# Nanobody design review: phosphatidylethanolamine-binding protein 1

The target is phosphatidylethanolamine-binding protein 1.

Target sequence: MPNIHWNPVVGNYYTLMMVDPDAPSRSDPKFREWRHWLVGNIPGSDASQGETLTAYAGSTPPKGTGLHRYVLLVYKQPGKLTFDEPTLSSTSGKGRGNFSAKKFAAKYKLDLIAGNFFQAQS

Starting nanobody: QVQLQESGGGLVQAGGSLRLSCTYSGQYSNILELGWFRQAPGKERETVATINRFEPETQYADAVKGRFTISRDNAKDTVYLEMNSLKPEDTAVYYCASLDLLSYRGEFDNWGQGTQVTVSS

Co-folded model of the target and the binder:
Amino acid sequence: MPNIHWNPVVGNYYTLMMVDPDAPSRSDPKFREWRHWLVGNIPGSDASQGETLTAYAGSTPPKGTGLHRYVLLVYKQPGKLTFDEPTLSSTSGKGRGNFSAKKFAAKYKLDLIAGNFFQAQS
Amino acid sequence: QVQLQESGGGLVQAGGSLRLSCTYSGQYSNILELGWFRQAPGKERETVATINRFEPETQYADAVKGRFTISRDNAKDTVYLEMNSLKPEDTAVYYCASLDLLSYRGEFDNWGQGTQVTVSS
């Protein structure tokens, strides 16, 4: 897990996401971006206090697919939001592929305030 | 589109110092990293140093460790390269570049025009 830090302001809300832009592989990323985690309406720095839209799915890439990036992003929200998104469970990959972090951020007017990534392969 | 503008290059004697600056503008909200790269005549472009835009993480090429320092001032949308103990081998065009969060293959995908650094013996 890479270092990612922010200084929450009382009354503000935050969105945290983790995406893999190298799905299914970096050389042929036809499912980019794969949504591993998405939590909105975080009132501080503890994601467990937020609204989970995409349950955390581990950063263990499929064997033989090479090196994958796992990009962790934190956004400041313009206020508390109502998300028009399906909720994705931890036990399903359905709906996780072809995510666009940029389009999601534009849709909800999110302001990027922290970001880092790490790489893994199996 | 992100725009990057380098400055601070020039002619300096071996053992001398220079400070390069790079300002970024345009649609830079999705930059995760900034970096300095260099290309000497007849050689491939190489990484000199990179810095995370948000975290205090930096990386340096072995050839410049202890001599060069990358830093940033996010209030001024500027990244710097402090170059000390310069050697003739450091002669190159130096480029500023940025890494977008959606960059294919993890490659730096926006580049400045470059600034010439010449170190005489």

Every structure and binding effect described here is predicted by computation, not measured.

## CDR1 and the CDR3 tip

The first candidate puts leucine in place of Ile31 (numbering is sequential along each chain), a CDR1 residue with no steady target contact. Predicted recognition of the target is far poorer than in the parent, the best design so far, and no reliable pose emerges. The contacts do not explain this, though isoleucine's branching may help shape the loop.

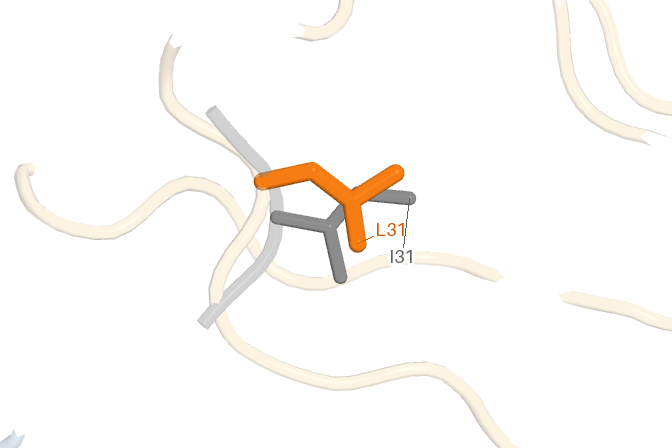
Leucine (orange) in place of Ile31 (gray), with no target residue (blue in other close-ups) near enough to draw. Throughout, dashed lines are the polar contacts of just the one model drawn; the discussion ignores those that don't recur across predictions.

Next come threonine in place of Asn30, which rests against target Lys102, and isoleucine in place of Leu102 in CDR3. That leucine touches target Glu33 and Lys102, and its backbone hydrogen-bonds to target Arg32. Predicted affinity improves, and this candidate becomes the parent.

Thr30 still meets target Lys102, while Ile102 lies against target Glu33 and Val71. The pose shifts: the backbones of binder Ser29 and Leu101 now bond to target Tyr75 and Arg69 respectively, and binder Asn52 loses its bonds to target Gly115 and Asn116. The new seating may explain the gain, but neither replacement can be credited alone.

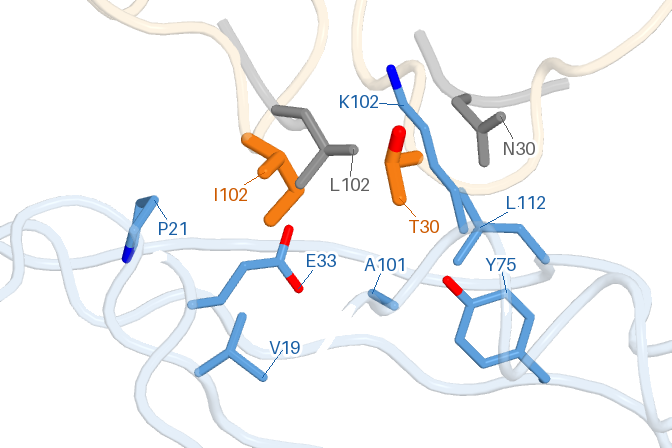
Isoleucine in place of Leu102 and threonine in place of Asn30, with target Glu33, Tyr75 and Lys102.

Glutamine in place of Asp100, the salt-bridge partner of target Lys102, is paired with arginine in place of Ile102, which touches target Glu33 and Val71. The pair makes for a far worse predicted binder, with no dependable pose. Neutralizing the salt bridge could be responsible, as could pushing a long, charged side chain toward valine.

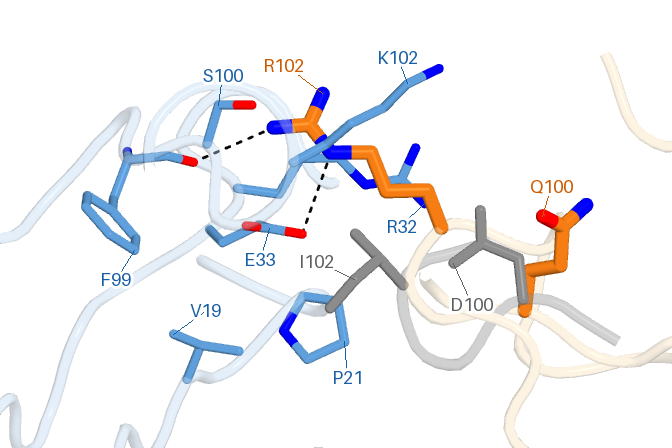
Arginine in place of Ile102 and glutamine in place of Asp100, with target Arg32, Glu33 and Lys102.

## CDR2 and the target strand

Binder Phe54 in CDR2 covers the target's Leu112, Ile113 and Ala114, and the backbone of binder Ser103 in CDR3 bonds to target Arg69. With tyrosine in place of each, modelled recognition is far poorer than in the parent. The nanobody's placement becomes uncertain, perhaps because a hydroxyl suits the nonpolar patch poorly or a ring crowds CDR3.

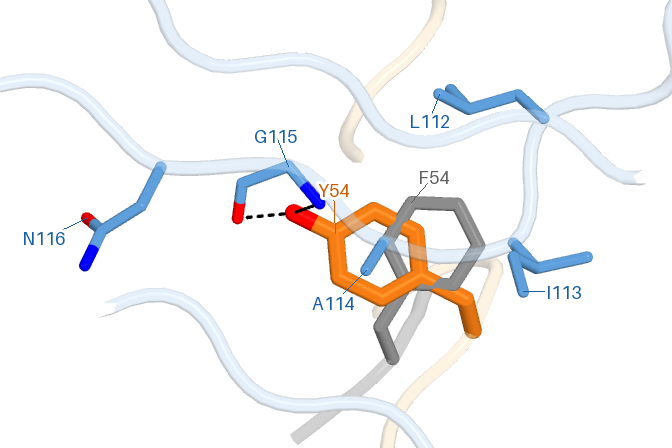
Tyrosine in place of Phe54, beside target Leu112 through Asn116.

Another candidate has tyrosine in place of Arg53, which only grazes target Leu112, and glycine in place of Ile102, the contact for target Glu33 and Val71. Computed affinity declines sharply, and no clear pose is found. Glycine removes side-chain packing and may loosen CDR3, although the tyrosine could also contribute.

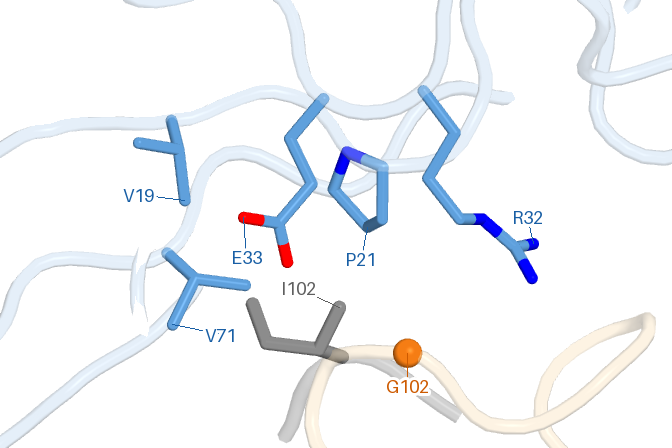
Glycine in place of Ile102, with target Val19, Pro21, Glu33 and Val71.

Tryptophan in place of Thr30, beside target Lys102, comes with glutamine in place of Arg53 and tyrosine in place of Phe54, both by target Leu112. Together they are expected to make a far worse binder, and the complex has no settled arrangement. Tryptophan may be too bulky against the target helix, but the other replacements are not ruled out.

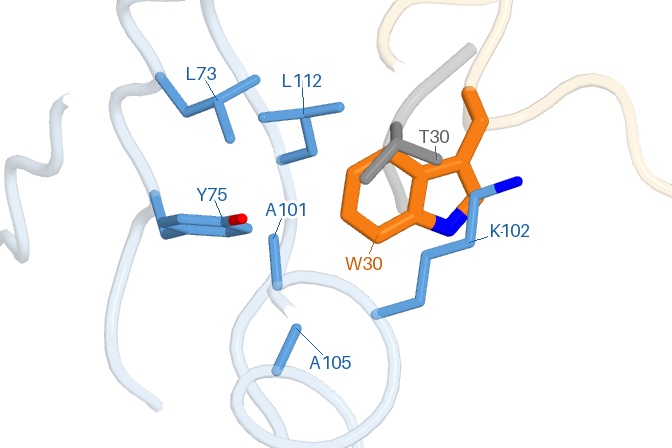
Tryptophan in place of Thr30, with target Tyr75, Ala101, Lys102 and Ala105.

Valine in place of Phe54, on the target's Leu112 to Ala114 stretch, is combined with glutamine in place of Ser103, whose backbone bonds to target Arg69. Predicted recognition is poorer than in the parent. Val54 reaches target Leu112 and Ile113 but misses Ala114, Gln103 bonds to target Arg32 instead, and binder Tyr104 gains contact with target Phe117. The new contacts apparently do not repay those lost.

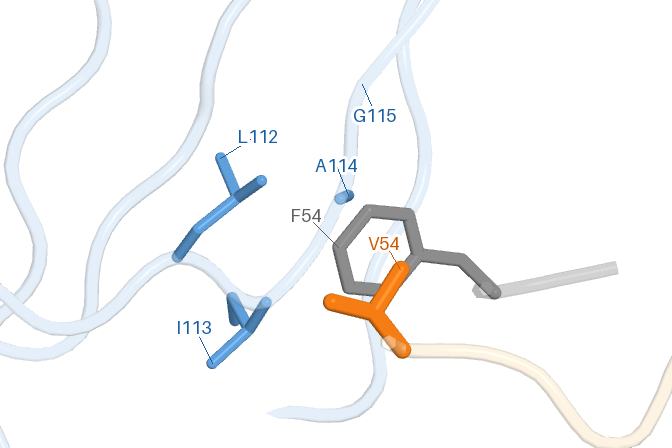
Valine in place of Phe54, beside target Leu112 through Gly115.

## CDR1 at target Gly115

Methionine in place of Ile31, which now brushes target Leu112, accompanies glutamate in place of Leu32, which sits on target Gly115. Modelled affinity falls steeply, with no trustworthy pose. Burying a charge against the strand is a plausible cause, though position 31 has also proved sensitive on its own.

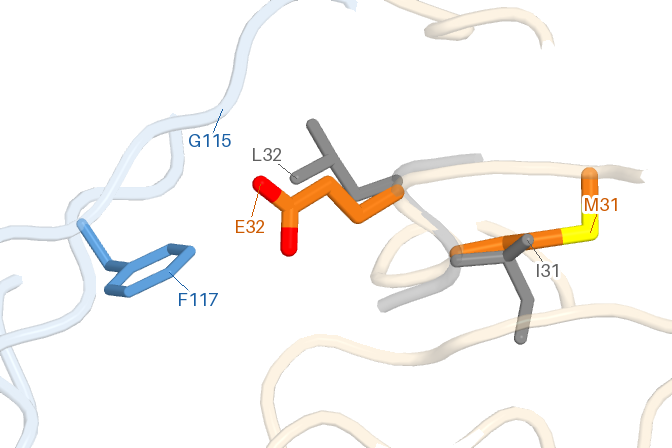
Glutamate in place of Leu32 and methionine in place of Ile31, laid onto the parent's pose near target Gly115 and Phe117.

Threonine in place of Leu32 changes the same contact with target Gly115, this time alone. It makes for a better predicted binder and is carried forward. Thr32 keeps the contact, and binder Leu101 now also touches target Asn116. A smaller, uncharged side chain may let CDR3 settle closer to the strand.

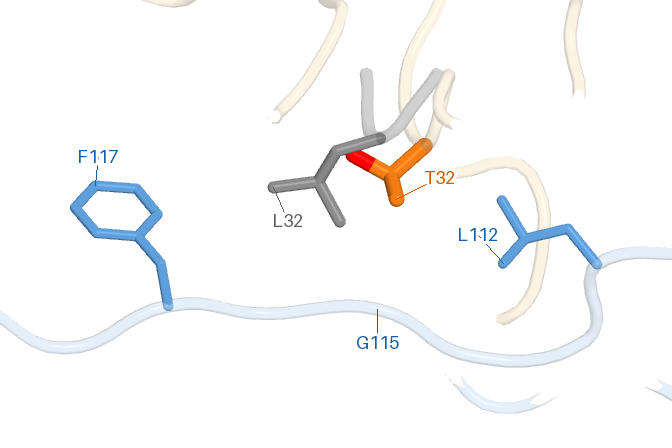
Threonine in place of Leu32, with target Leu112, Gly115 and Phe117.

## The nonpolar contacts and the CDR1 rim

The next candidate carries tryptophan in place of Tyr28, aspartate in place of Phe54 and leucine in place of Ile102. In the parent, Tyr28 skims target Leu112, Phe54 covers the strand, and Ile102 touches target Glu33 while its backbone bonds to target Arg69. Computed recognition is far poorer.

Neither Trp28 nor Asp54 holds a steady contact. The pose shifts, and CDR1 loses its hold on target Tyr75, Lys102 and Gly115, although Leu102 nestles against target Pro21, Glu33 and Val71. A charge facing the nonpolar strand is the likeliest cause, but it is not tested alone.

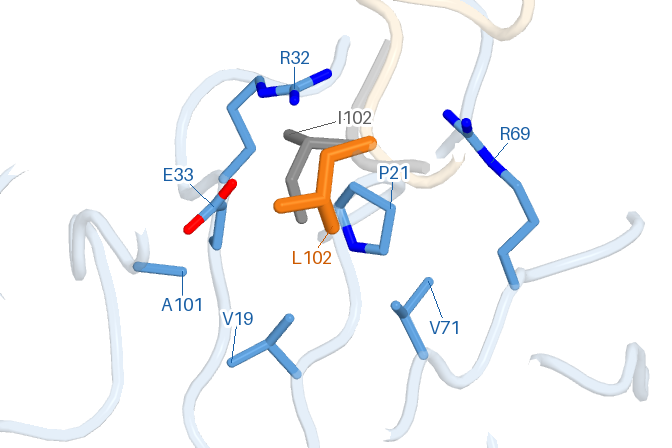
Leucine in place of Ile102, with target Pro21, Arg32, Glu33 and Val71.

Threonine in place of Ser29, whose backbone bonds to target Tyr75, is paired with asparagine in place of Ile102, next to target Glu33. Predicted affinity drops heavily, and the pose is unresolved. Branching may distort CDR1, or a polar amide may fit poorly near the target's valines.

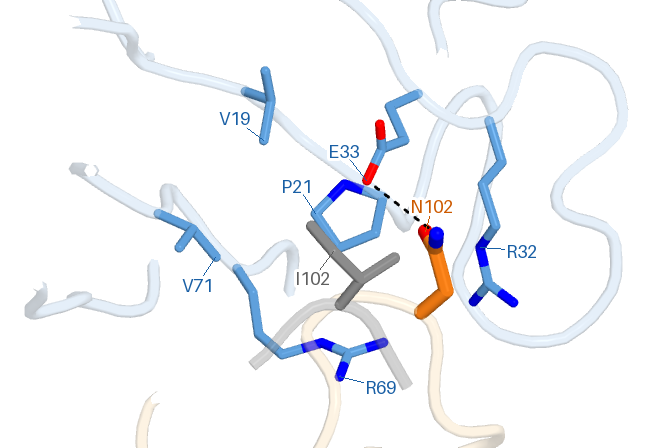
Asparagine in place of Ile102, with target Val19, Glu33, Arg69 and Val71.

Binder Leu101 lies against target Val71, Gly115, Asn116 and Phe117, with its backbone bonded to target Arg69. Phenylalanine in its place makes for a far worse modelled binder that cannot be placed reliably. Since this is the only replacement, the site probably accommodates leucine but not a larger, rigid ring.

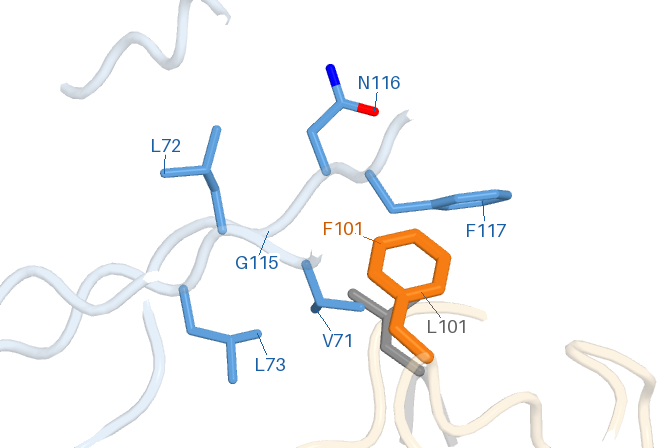
Phenylalanine in place of Leu101, with target Val71, Leu73, Gly115, Asn116 and Phe117.

Asparagine in place of Ser29, glutamine in place of Phe54 and valine in place of Ile102 alter the contacts with the target's Tyr75, nonpolar strand and Glu33 respectively. Expected recognition is far poorer than in the parent, with no convincing pose. Reduced nonpolar surface in CDR2 and CDR3 is a possible reason, though the effects cannot be separated.

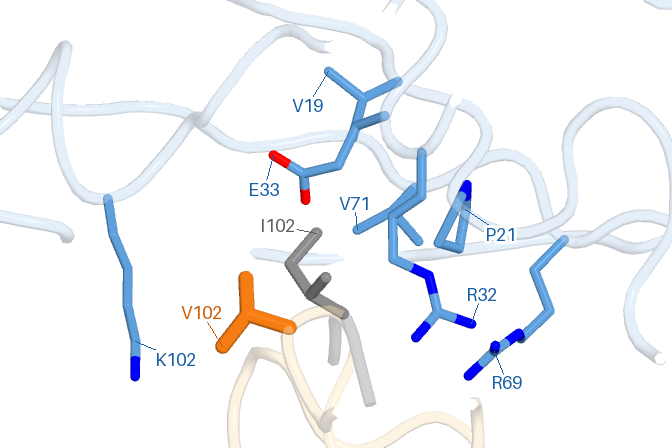
Valine in place of Ile102, with target Val19, Pro21, Glu33 and Val71.

For the candidate with aspartate in place of Thr30, which leans on target Lys102, predicted affinity declines greatly. No firm pose results, despite the nearby positive charge. Neutral asparagine and threonine both fit here, so stripping water from a carboxylate may cost more than the lysine, already paired with binder Asp100, can return.

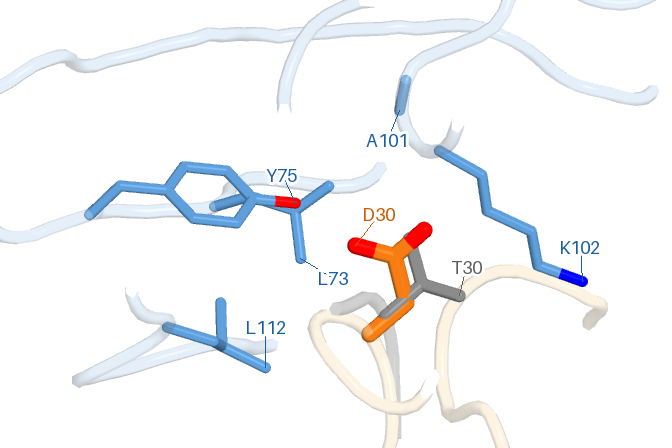
Aspartate in place of Thr30, laid onto the parent's pose near target Leu73, Tyr75, Lys102 and Leu112.

## CDR3 and the target loop

Leucine in place of Ile102, arginine in place of Tyr104 and phenylalanine in place of Arg105 arrive together. Ile102 touches target Glu33, Tyr104 touches target Phe117, both bond through their backbones to target Arg69, and Arg105 has no steady partner. The set makes for a better predicted binder and becomes the parent.

Leu102 contacts target Val19, Pro21, Glu33 and Val71, and its backbone bonds to target Arg32. Arg104 keeps the Arg69 bond, rests on target Pro29 and hydrogen-bonds to the backbone of target Arg26 and Ser27, while Phe105 only brushes target Arg26 and Arg69. Fuller packing and the loop bonds together seem to outweigh placing Arg104 near the like charge of target Arg32.

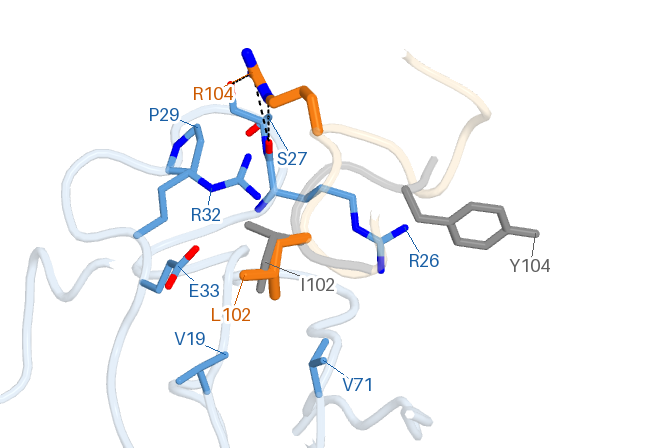
Leucine in place of Ile102 and arginine in place of Tyr104, with target Val19, Arg26, Ser27, Pro29 and Arg32.

Tyrosine in place of the binder's Glu33, a CDR1 residue without steady contact, is combined with arginine in place of Phe105, at the edge of target Arg26 and Arg69. Predicted recognition is far poorer than in the parent. Tyr33 scarcely reaches target Asn116, and Arg105 keeps the same glancing contacts. Binder Asn52 regains its bond to target Gly115, but Ser29 loses target Tyr75 and Arg104 loses its loop bonds. Added positive charge near the target's arginines may be responsible, or tyrosine may disturb CDR1.

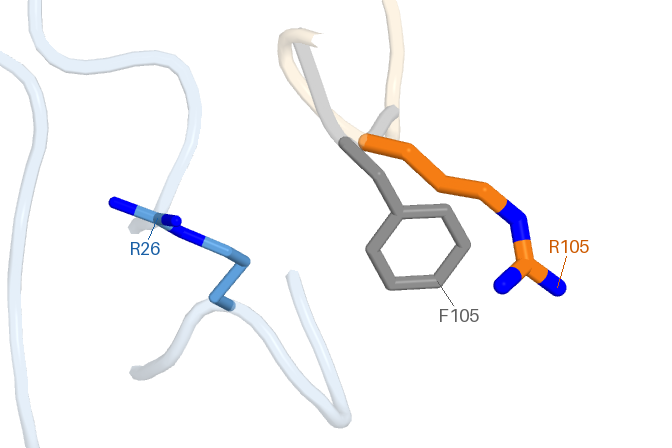
Arginine in place of Phe105, with target Arg26.

## The whole interface

The best design carries Thr30, Thr32, Arg104 and Phe105, with the original leucine restored at position 102. It is predicted to bind far better than the starting nanobody, and its interface is modelled with confidence.

Final nanobody: QVQLQESGGGLVQAGGSLRLSCTYSGQYSTITELGWFRQAPGKERETVATINRFEPETQYADAVKGRFTISRDNAKDTVYLEMNSLKPEDTAVYYCASLDLLSRFGEFDNWGQGTQVTVSS

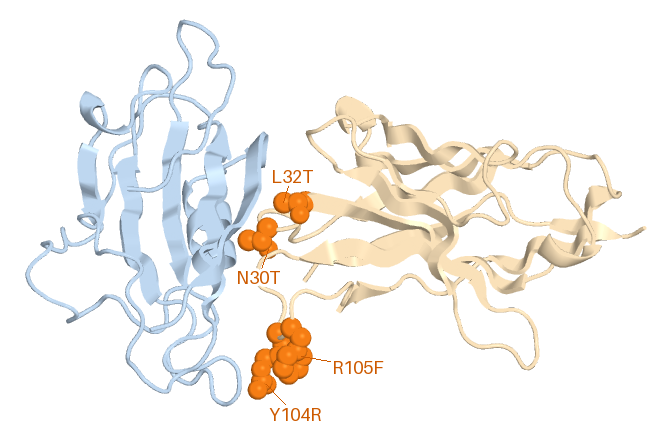
The final complex, with the target pale blue, the binder pale orange and side chains that differ from the start as orange spheres.

The predictions favor nonpolar side chains of well-matched size: binder Phe54 on target Leu112 to Ala114, Leu101 against target Val71 and Phe117, and Leu102 toward target Val19 and Pro21. In CDR1 they favor small, neutral residues, with Ser29 at target Tyr75, Thr30 at target Lys102 and Thr32 at target Gly115. The favored polar contacts are binder Asp100's salt bridge to target Lys102, CDR3 backbone bonds to target Arg69 and Arg32, and Arg104 reaching the target loop, with Phe105 beside it.

Single replacements argue against leucine at binder position 31, aspartate at 30 and phenylalanine at 101. Combined replacements suggest, less firmly, avoiding polar or smaller residues at 54 and 102, a charge at 32 and the loss of the charge at 100.